# A nanobody against a Calidithermus aminotransferase

The target is a class IV aminotransferase from Calidithermus, possibly a single domain of it.

Target sequence: MTRINGEPVGTPLPESLWHGFFVFTTLRLEAGEPLWLPEHLERLRRHARALGIAFPGFGALEREVEHYRRSRAGLLLRLAVAPEGYASSAPKPG

Starting nanobody, numbered sequentially like the target: QVQLVESGGGLVQAGGSLRLSCAASGSTFGIYYMGWYRQAPGKQRDFLAVINTGGGTNYADSVKGRFTISRDNAKNTAYLQMNSLKVEDTAVYYCAALRYGDDITDYWGQGTQVTVSS

The predicted pose of the binder on its target:
């Protein structure tokens, strides 16, 4: 499942949408709890700033994490930030 | 593990051009974003430009249209072409090799001085 700027999309996140330029983090959801979420988001903010990429704000990314929290098993969630916006994707549940 | 050496700095008149090079040694140059930054005395280091592994770029507004970042992965080298230089561009210029994700790795060069005279 993939979302771009808070909206679902029908395809995986292609690198061409970002002109191949983005930062990302991968976090684990266990029983609906995002592990080390504040640390992941702060690192993503620092990386975005270092590369001159506008950061969408903690609230926007926290809403993406909330969207995926309904998993009953462990889930790896990728959050990405690029000059064109932000994205979230989860690979097939394990 | 990655060493970076900047070159091409020097004295140039306002309105002139200069090309900086950043030669990398060590393995795996092609997996790093390459970036250029500068620091004037008494100021924080400013972001200028960055290029990813596939050639995508991002620029600070203050240099957009005047500066162009590029890379040659076969030569393990990144470049910064600086045109229409201004006295305000005077600084030490640094290159960086950056990898972001779950693991953070960054390497920095020693810097090269660029001085723009009026």
């Amino acid at each position: 499942m993939t979302r771009i700027n808070g909206e679902p999309v029908g395809t995986p996140l292609p690198e061409s949408l970002w002109h191949g330029f983005f930062v990302f983090t991968t976090l684990r959801l266990e029983a609906g709890e995002p592990l080390w979420l504040p640390e992941h988001l702060e690192r993503l903010r620092r990386h975005a700033r270092a590369l001159g990429i506008a950061f969408p704000g903690f609230g926007a990314l926290e809403r993406e994490v909330e969207h995926y929290r309904r998993s009953r098993a462990g889930l790896l969630l990728r959050l990405a930030v690029a000059p064109e916006g932000y994205a979230s994707s989860a690979p097939k549940p394990g | 593990q990655v060493q970076l050496v900047e070159s091409g700095g020097g004295l140039v008149q306002a309105g002139g051009s200069l090309r900086l090079s950043c030669a990398a040694s060590g393995s795996t140059f092609g997996i790093y974003y390459m970036g250029w930054y500068r620091q004037a005395p008494g100021k924080q280091r400013d972001f200028l430009a960055v290029i990813n592994t596939g050639g995508g770029t991002n620029y600070a507004d203050s240099v957009k249209g005047r500066f162009t970042i590029s890379r040659d992965n076969a030569k393990n080298t990144a470049y910064l072409q600086m045109n229409s230089l201004k006295v305000e561009d005077t600084a030490v210029y640094y290159c960086a090799a950056l990898r972001y994700g779950d693991d953070i790795t960054d390497y920095w060069g020693q810097g090269t001085q660029v001085t723009v005279s009026s």

Every structure and binding outcome described here is a computed prediction, not a measurement.

## CDR2 and the loops on either side

The first mutant, Y33Q+N58M+G101A, is expected to hurt binding. In the starting nanobody, Y33 in CDR1 rests against the target's F21 and L51. N58 in CDR2 also meets F21 and hydrogen-bonds to the backbone of target L51 and G52, while G101 in CDR3 only grazes the target. The mutant cannot be placed reliably, so no single mutation can be blamed, and the starting sequence remains the working design.

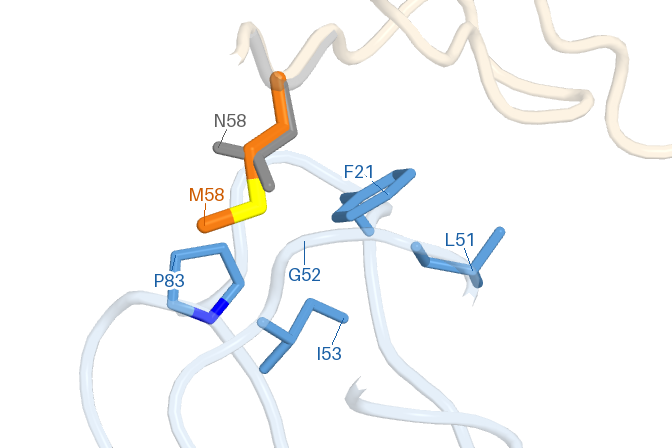
N58M, overlaid on the earlier pose near target F21, L51 and G52, with the old side chain gray, the new one orange and target residues blue. These views use one predicted model apiece and draw its polar contacts as dashes; the description keeps to bonds found in a majority of the models.

Y33L+N58G is also predicted to be harmful, and its position on the target is uncertain. Leucine keeps position 33 hydrophobic, but glycine leaves 58 with no side chain to reach the target's backbone, which may be the cost.

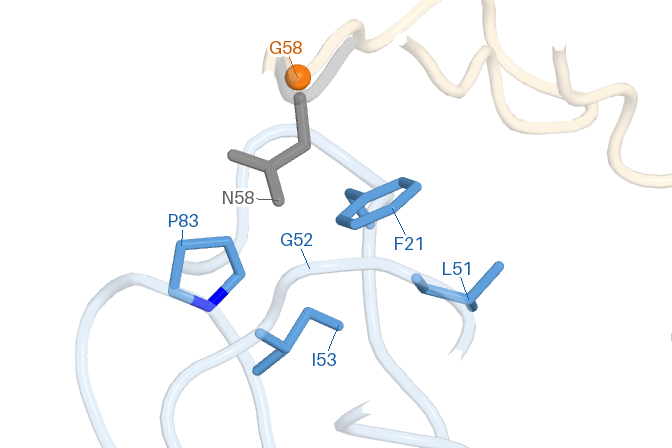
N58G, overlaid on the earlier pose beside target F21, L51 and G52.

Next comes N52L+N58R+G101L, which is expected to hurt. It replaces both CDR2 asparagines that lie against target F21 and adds bulk where G101 skims target F24, R43 and H47. No dependable complex emerges to show which change matters.

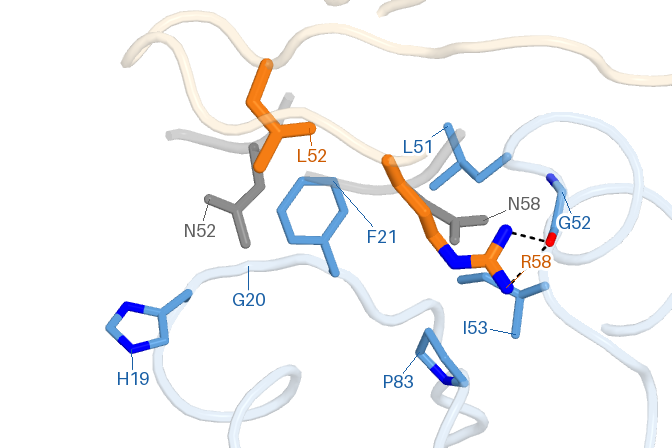
N58R and N52L, with target G20, F21, L51 and G52.

In CDR3, Y100S+G101A is predicted to be harmful. The nanobody's Y100 lies against target V23, H47 and L51, and serine is probably too small to cover that surface. The binding mode is unresolved, though, and G101A could contribute.

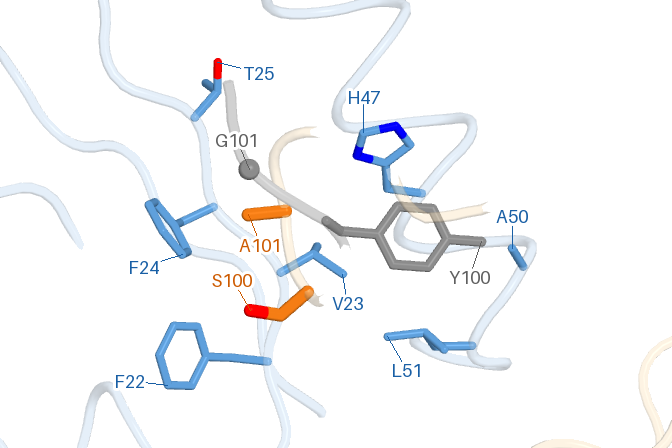
Y100S and G101A, near target V23, F24, H47 and L51.

On its own, N58L is expected to hurt badly, leaving the nanobody without a well-defined placement. Leucine is close to asparagine in size but has no side-chain hydrogen-bond donor. The likely lesson is that position 58 needs to offer one to the backbone of target L51 and G52.

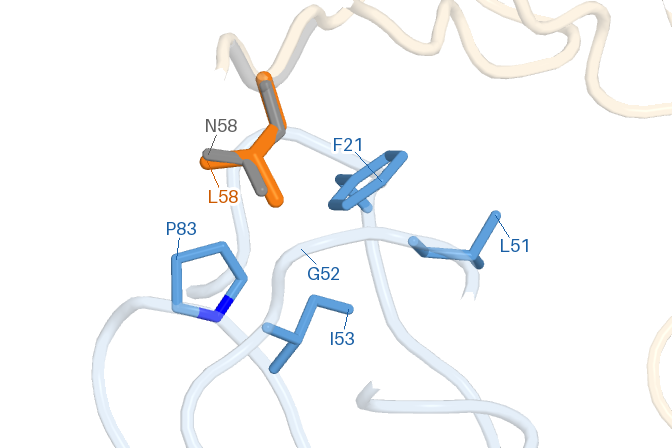
N58L, overlaid on the earlier pose next to target F21, L51 and G52.

F29S+N58R is predicted to be helpful and becomes the working design. R58 keeps the hydrogen bonds to target L51 and G52 and the contact with F21, and extends to P83. Arginine plausibly suits this spot because it carries donors on a long, partly hydrophobic arm. Elsewhere, the nanobody's Y37 and L98 settle against target A50, and Y100 trades target V23 and H47 for F22.

Position 29 in CDR1 makes no consistent contact either way, but its share of the gain cannot be separated out. The earlier failure with R58 may have come from N52L or G101L.

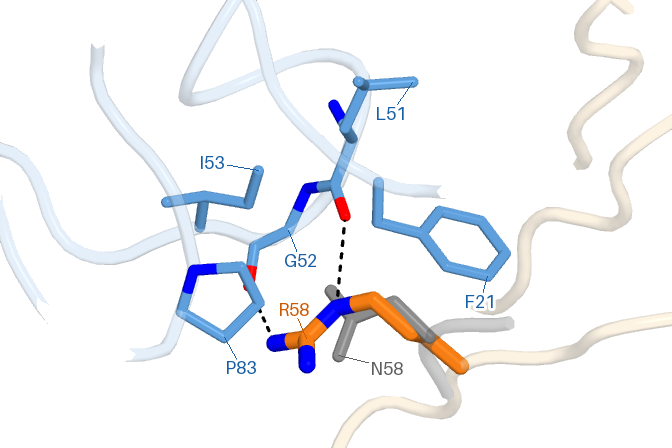
N58R, with target F21, L51, G52 and P83.

## The helix at target A50 and L51

Adding L98F in CDR3 is expected to help, and it is carried forward. Both leucine and phenylalanine lie against target A50 and L51, so the partners are unchanged. The broader ring may simply cover this hydrophobic end of the helix more fully.

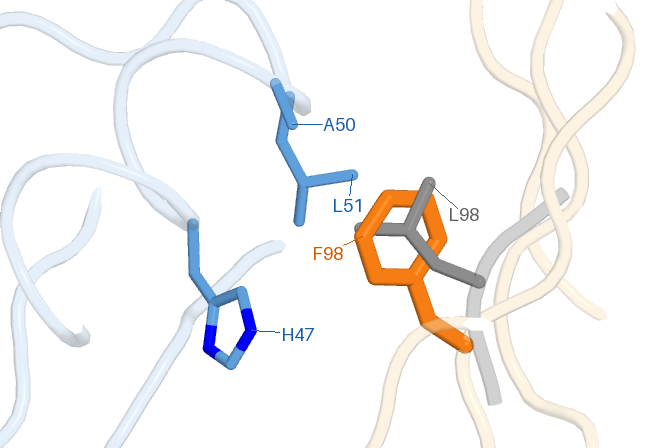
L98F, beside target H47, A50 and L51.

## The loop around target F21

The model expects Y33W+I51L+N52V to hurt severely and finds no convincing arrangement for it. In the working design, Y33 hydrogen-bonds to the backbone of target G20 and F22 while touching F21 and L51. The nanobody's N52 bonds to G20 too, and its I51 only brushes F21. Tryptophan may crowd the loop, and valine has no side-chain group to replace the N52 bond.

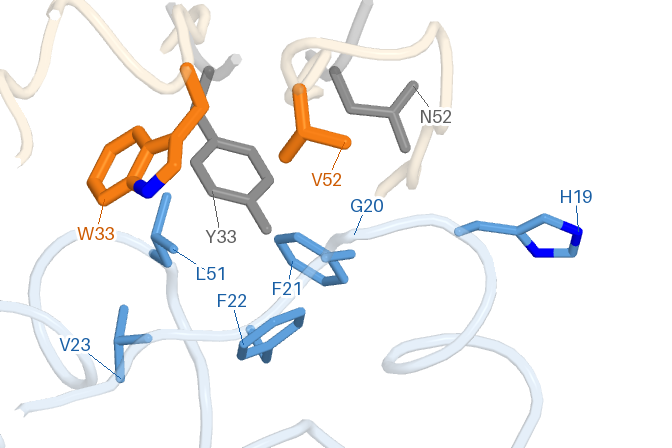
Y33W and N52V, with target G20, F21, F22 and L51.

Y33R+F98M is predicted to be very harmful, again with no trustworthy pose. It puts a charge where Y33 meets target F21 and L51, and swaps the ring against target A50 and L51 for a flexible chain. Either could weaken the hydrophobic contact.

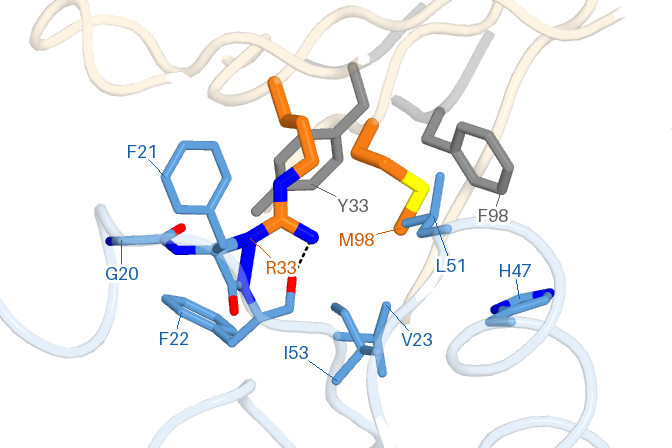
Y33R and F98M, near target F21, F22, H47 and L51.

Y33R+G56D is likewise expected to hurt a great deal, and its placement is just as unclear. G56 in CDR2 sits at the fringe of target F21, where aspartate may be unwelcome. Still, arginine at 33 is common to this mutant and the previous one, which makes it the stronger suspect.

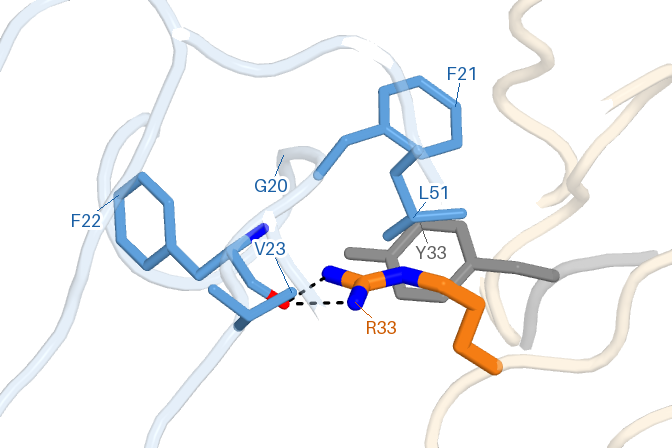
Y33R, with target G20, F21, F22 and L51.

## CDR3 and the edge of CDR2

For T57M+Y100H, the prediction is harmful. Position 57 in CDR2 only skims target F21 with either side chain. Y100 lies against target F22 and F24, whereas the smaller histidine keeps only F22. The nanobody's D102 gains hydrogen bonds to target T26 and R43, but Y33 loses its bond to G20 and Y37 its close fit against A50. The new polar contacts apparently do not cover the losses.

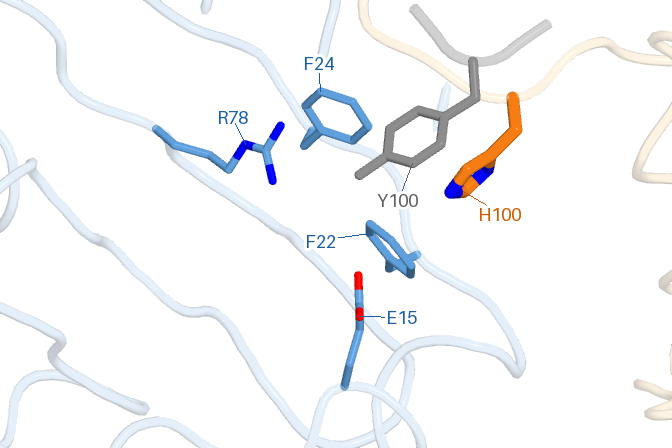
Y100H, beside target F22 and F24.

Y33G+Y100W+D103W is expected to hurt heavily. It strips the side chain from 33, enlarges the ring at 100, and replaces D103, which forms a salt bridge with target R43 and a hydrogen bond to the backbone of T26. The complex is too uncertain to separate these effects.

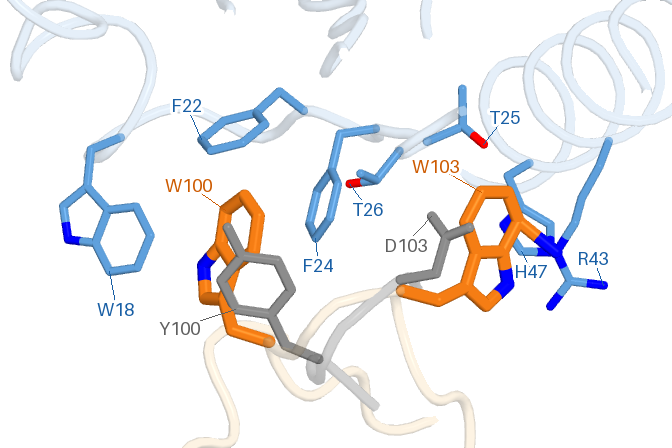
D103W and Y100W, with target F22, F24, T26 and R43.

I51V is predicted to be harmless, with no clear gain, so the working design keeps isoleucine. Valine gives up a marginal touch on target F21, suggesting that this side chain contributes little directly.

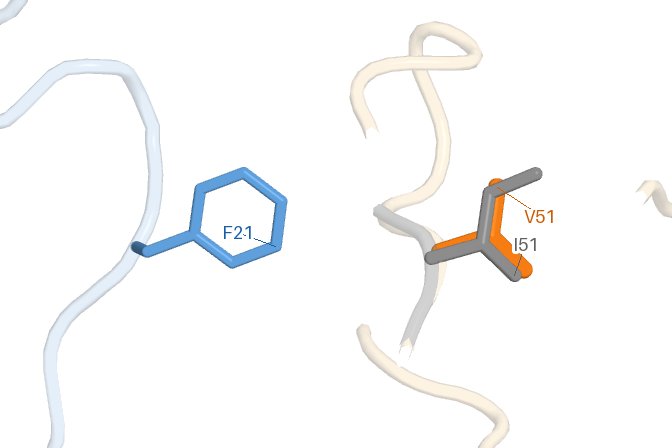
I51V, near target F21.

## CDR1 and CDR3 along target G20 to F24

Y33V+D103T+T105M is expected to help greatly and becomes the working design. V33 still meets target F21 and L51 but lacks tyrosine's hydrogen bonds. T103 gives up the salt bridge to target R43 and the bond to T26, and now only grazes F24 and R43. M105 comes just within reach of R43, where threonine had no lasting contact, and the nanobody's V50 loses touch with target L51.

These contacts, mostly losses, do not explain the gain, and no mutation can take sole credit. They do show that the Y33 hydrogen bonds and the D103 salt bridge are dispensable in this combination.

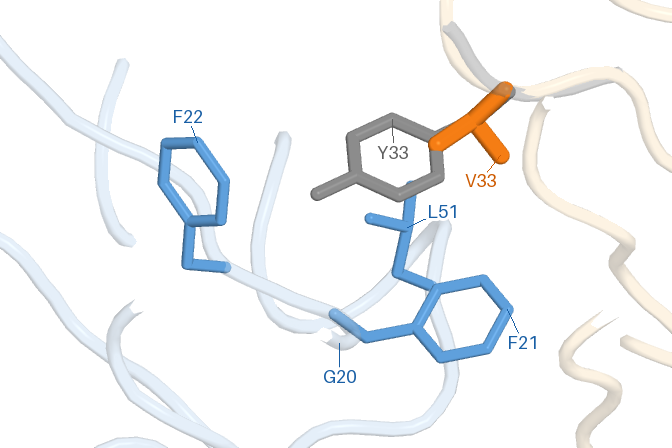
Y33V, with target G20, F21, F22 and L51.

The single mutation V33E is predicted to be strongly harmful, and the model can no longer settle on a pose. Valine sits against target F21 and L51, and burying a carboxylate among those nonpolar side chains would probably be costly.

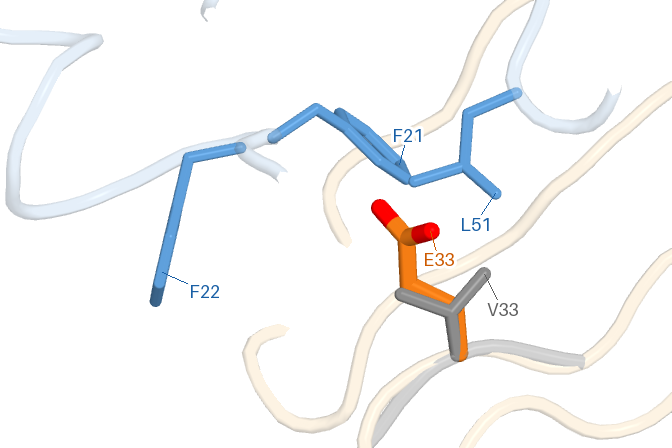
V33E, overlaid on the earlier pose beside target F21, F22 and L51.

I51G+Y100K is expected to hurt substantially. Y100 touches target F22 and F24 and hydrogen-bonds to the F22 backbone, while lysine retains only the F24 contact. The nanobody's Y32 shifts its bond from target G20 to F22, and I104 loses its backbone bond to R43. New bonds from D102 to target T26 and from T103 to target T25 evidently fail to compensate. Glycine at 51 still grazes target F21, but could also loosen the nanobody's fold.

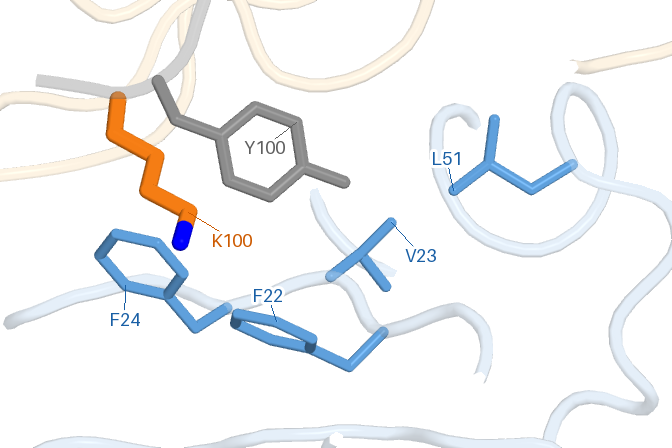
Y100K, near target F22, V23, F24 and L51.

Y32F+I51V is predicted to be harmless but no improvement, and is not kept. Without its hydroxyl, position 32 in CDR1 exchanges a hydrogen bond to target G20 for ring contact with F22, perhaps an even trade. V51 stays at the margin of target F21.

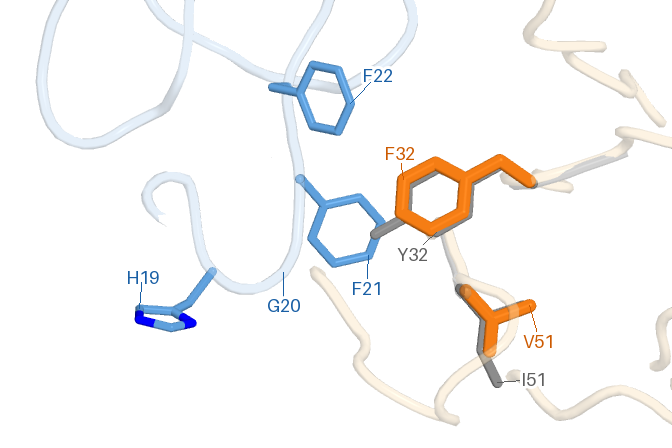
Y32F and I51V, with target G20, F21 and F22.

## What this target wants

The best design overall carries F29S+Y33V+N58R+L98F+D103T+T105M. It is predicted to bind far better than the starting nanobody, with a confidently modelled interface.

Final sequence: QVQLVESGGGLVQAGGSLRLSCAASGSTSGIYVMGWYRQAPGKQRDFLAVINTGGGTRYADSVKGRFTISRDNAKNTAYLQMNSLKVEDTAVYYCAAFRYGDTIMDYWGQGTQVTVSS

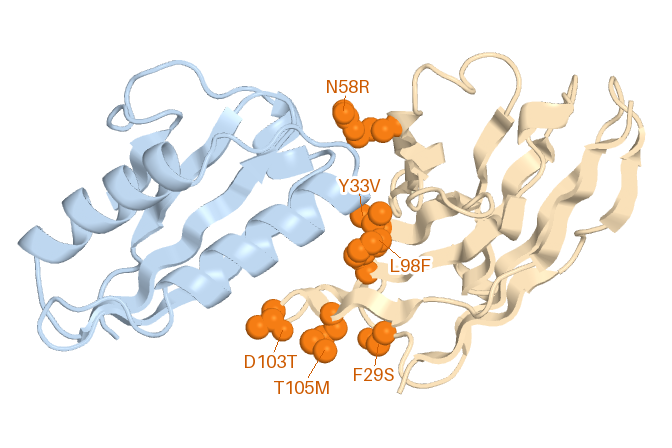
The final complex, with the target pale blue, the nanobody pale orange and side chains that differ from the start as orange spheres.

The predictions favor hydrophobic cover over the target's F21, A50 and L51. On the nanobody, that means a compact nonpolar residue such as valine at 33 and phenylalanine over leucine at 98, supported by V50 and the framework residues Y37 and F47.

Around that patch, they favor hydrogen bonds to the target's backbone. Position 58 appears to need a donor for target L51 and G52, and arginine also reaches P83. N52 bonds to target G20, and Y37 to A50.

In CDR3, the models favor keeping Y100 against target F22 and F24. Every mutant replacing it fared worse, though each carried other changes. I104 lies against target V23, F24 and H47, and D106 pairs with target R46 and H47, but neither was varied. The nanobody tolerates valine at 51, phenylalanine at 32 alongside it, and, in the final combination, loss of the charge at 103.

The clearest things to avoid are glutamate at 33, probably arginine there too, and a side chain at 58 that cannot hydrogen-bond.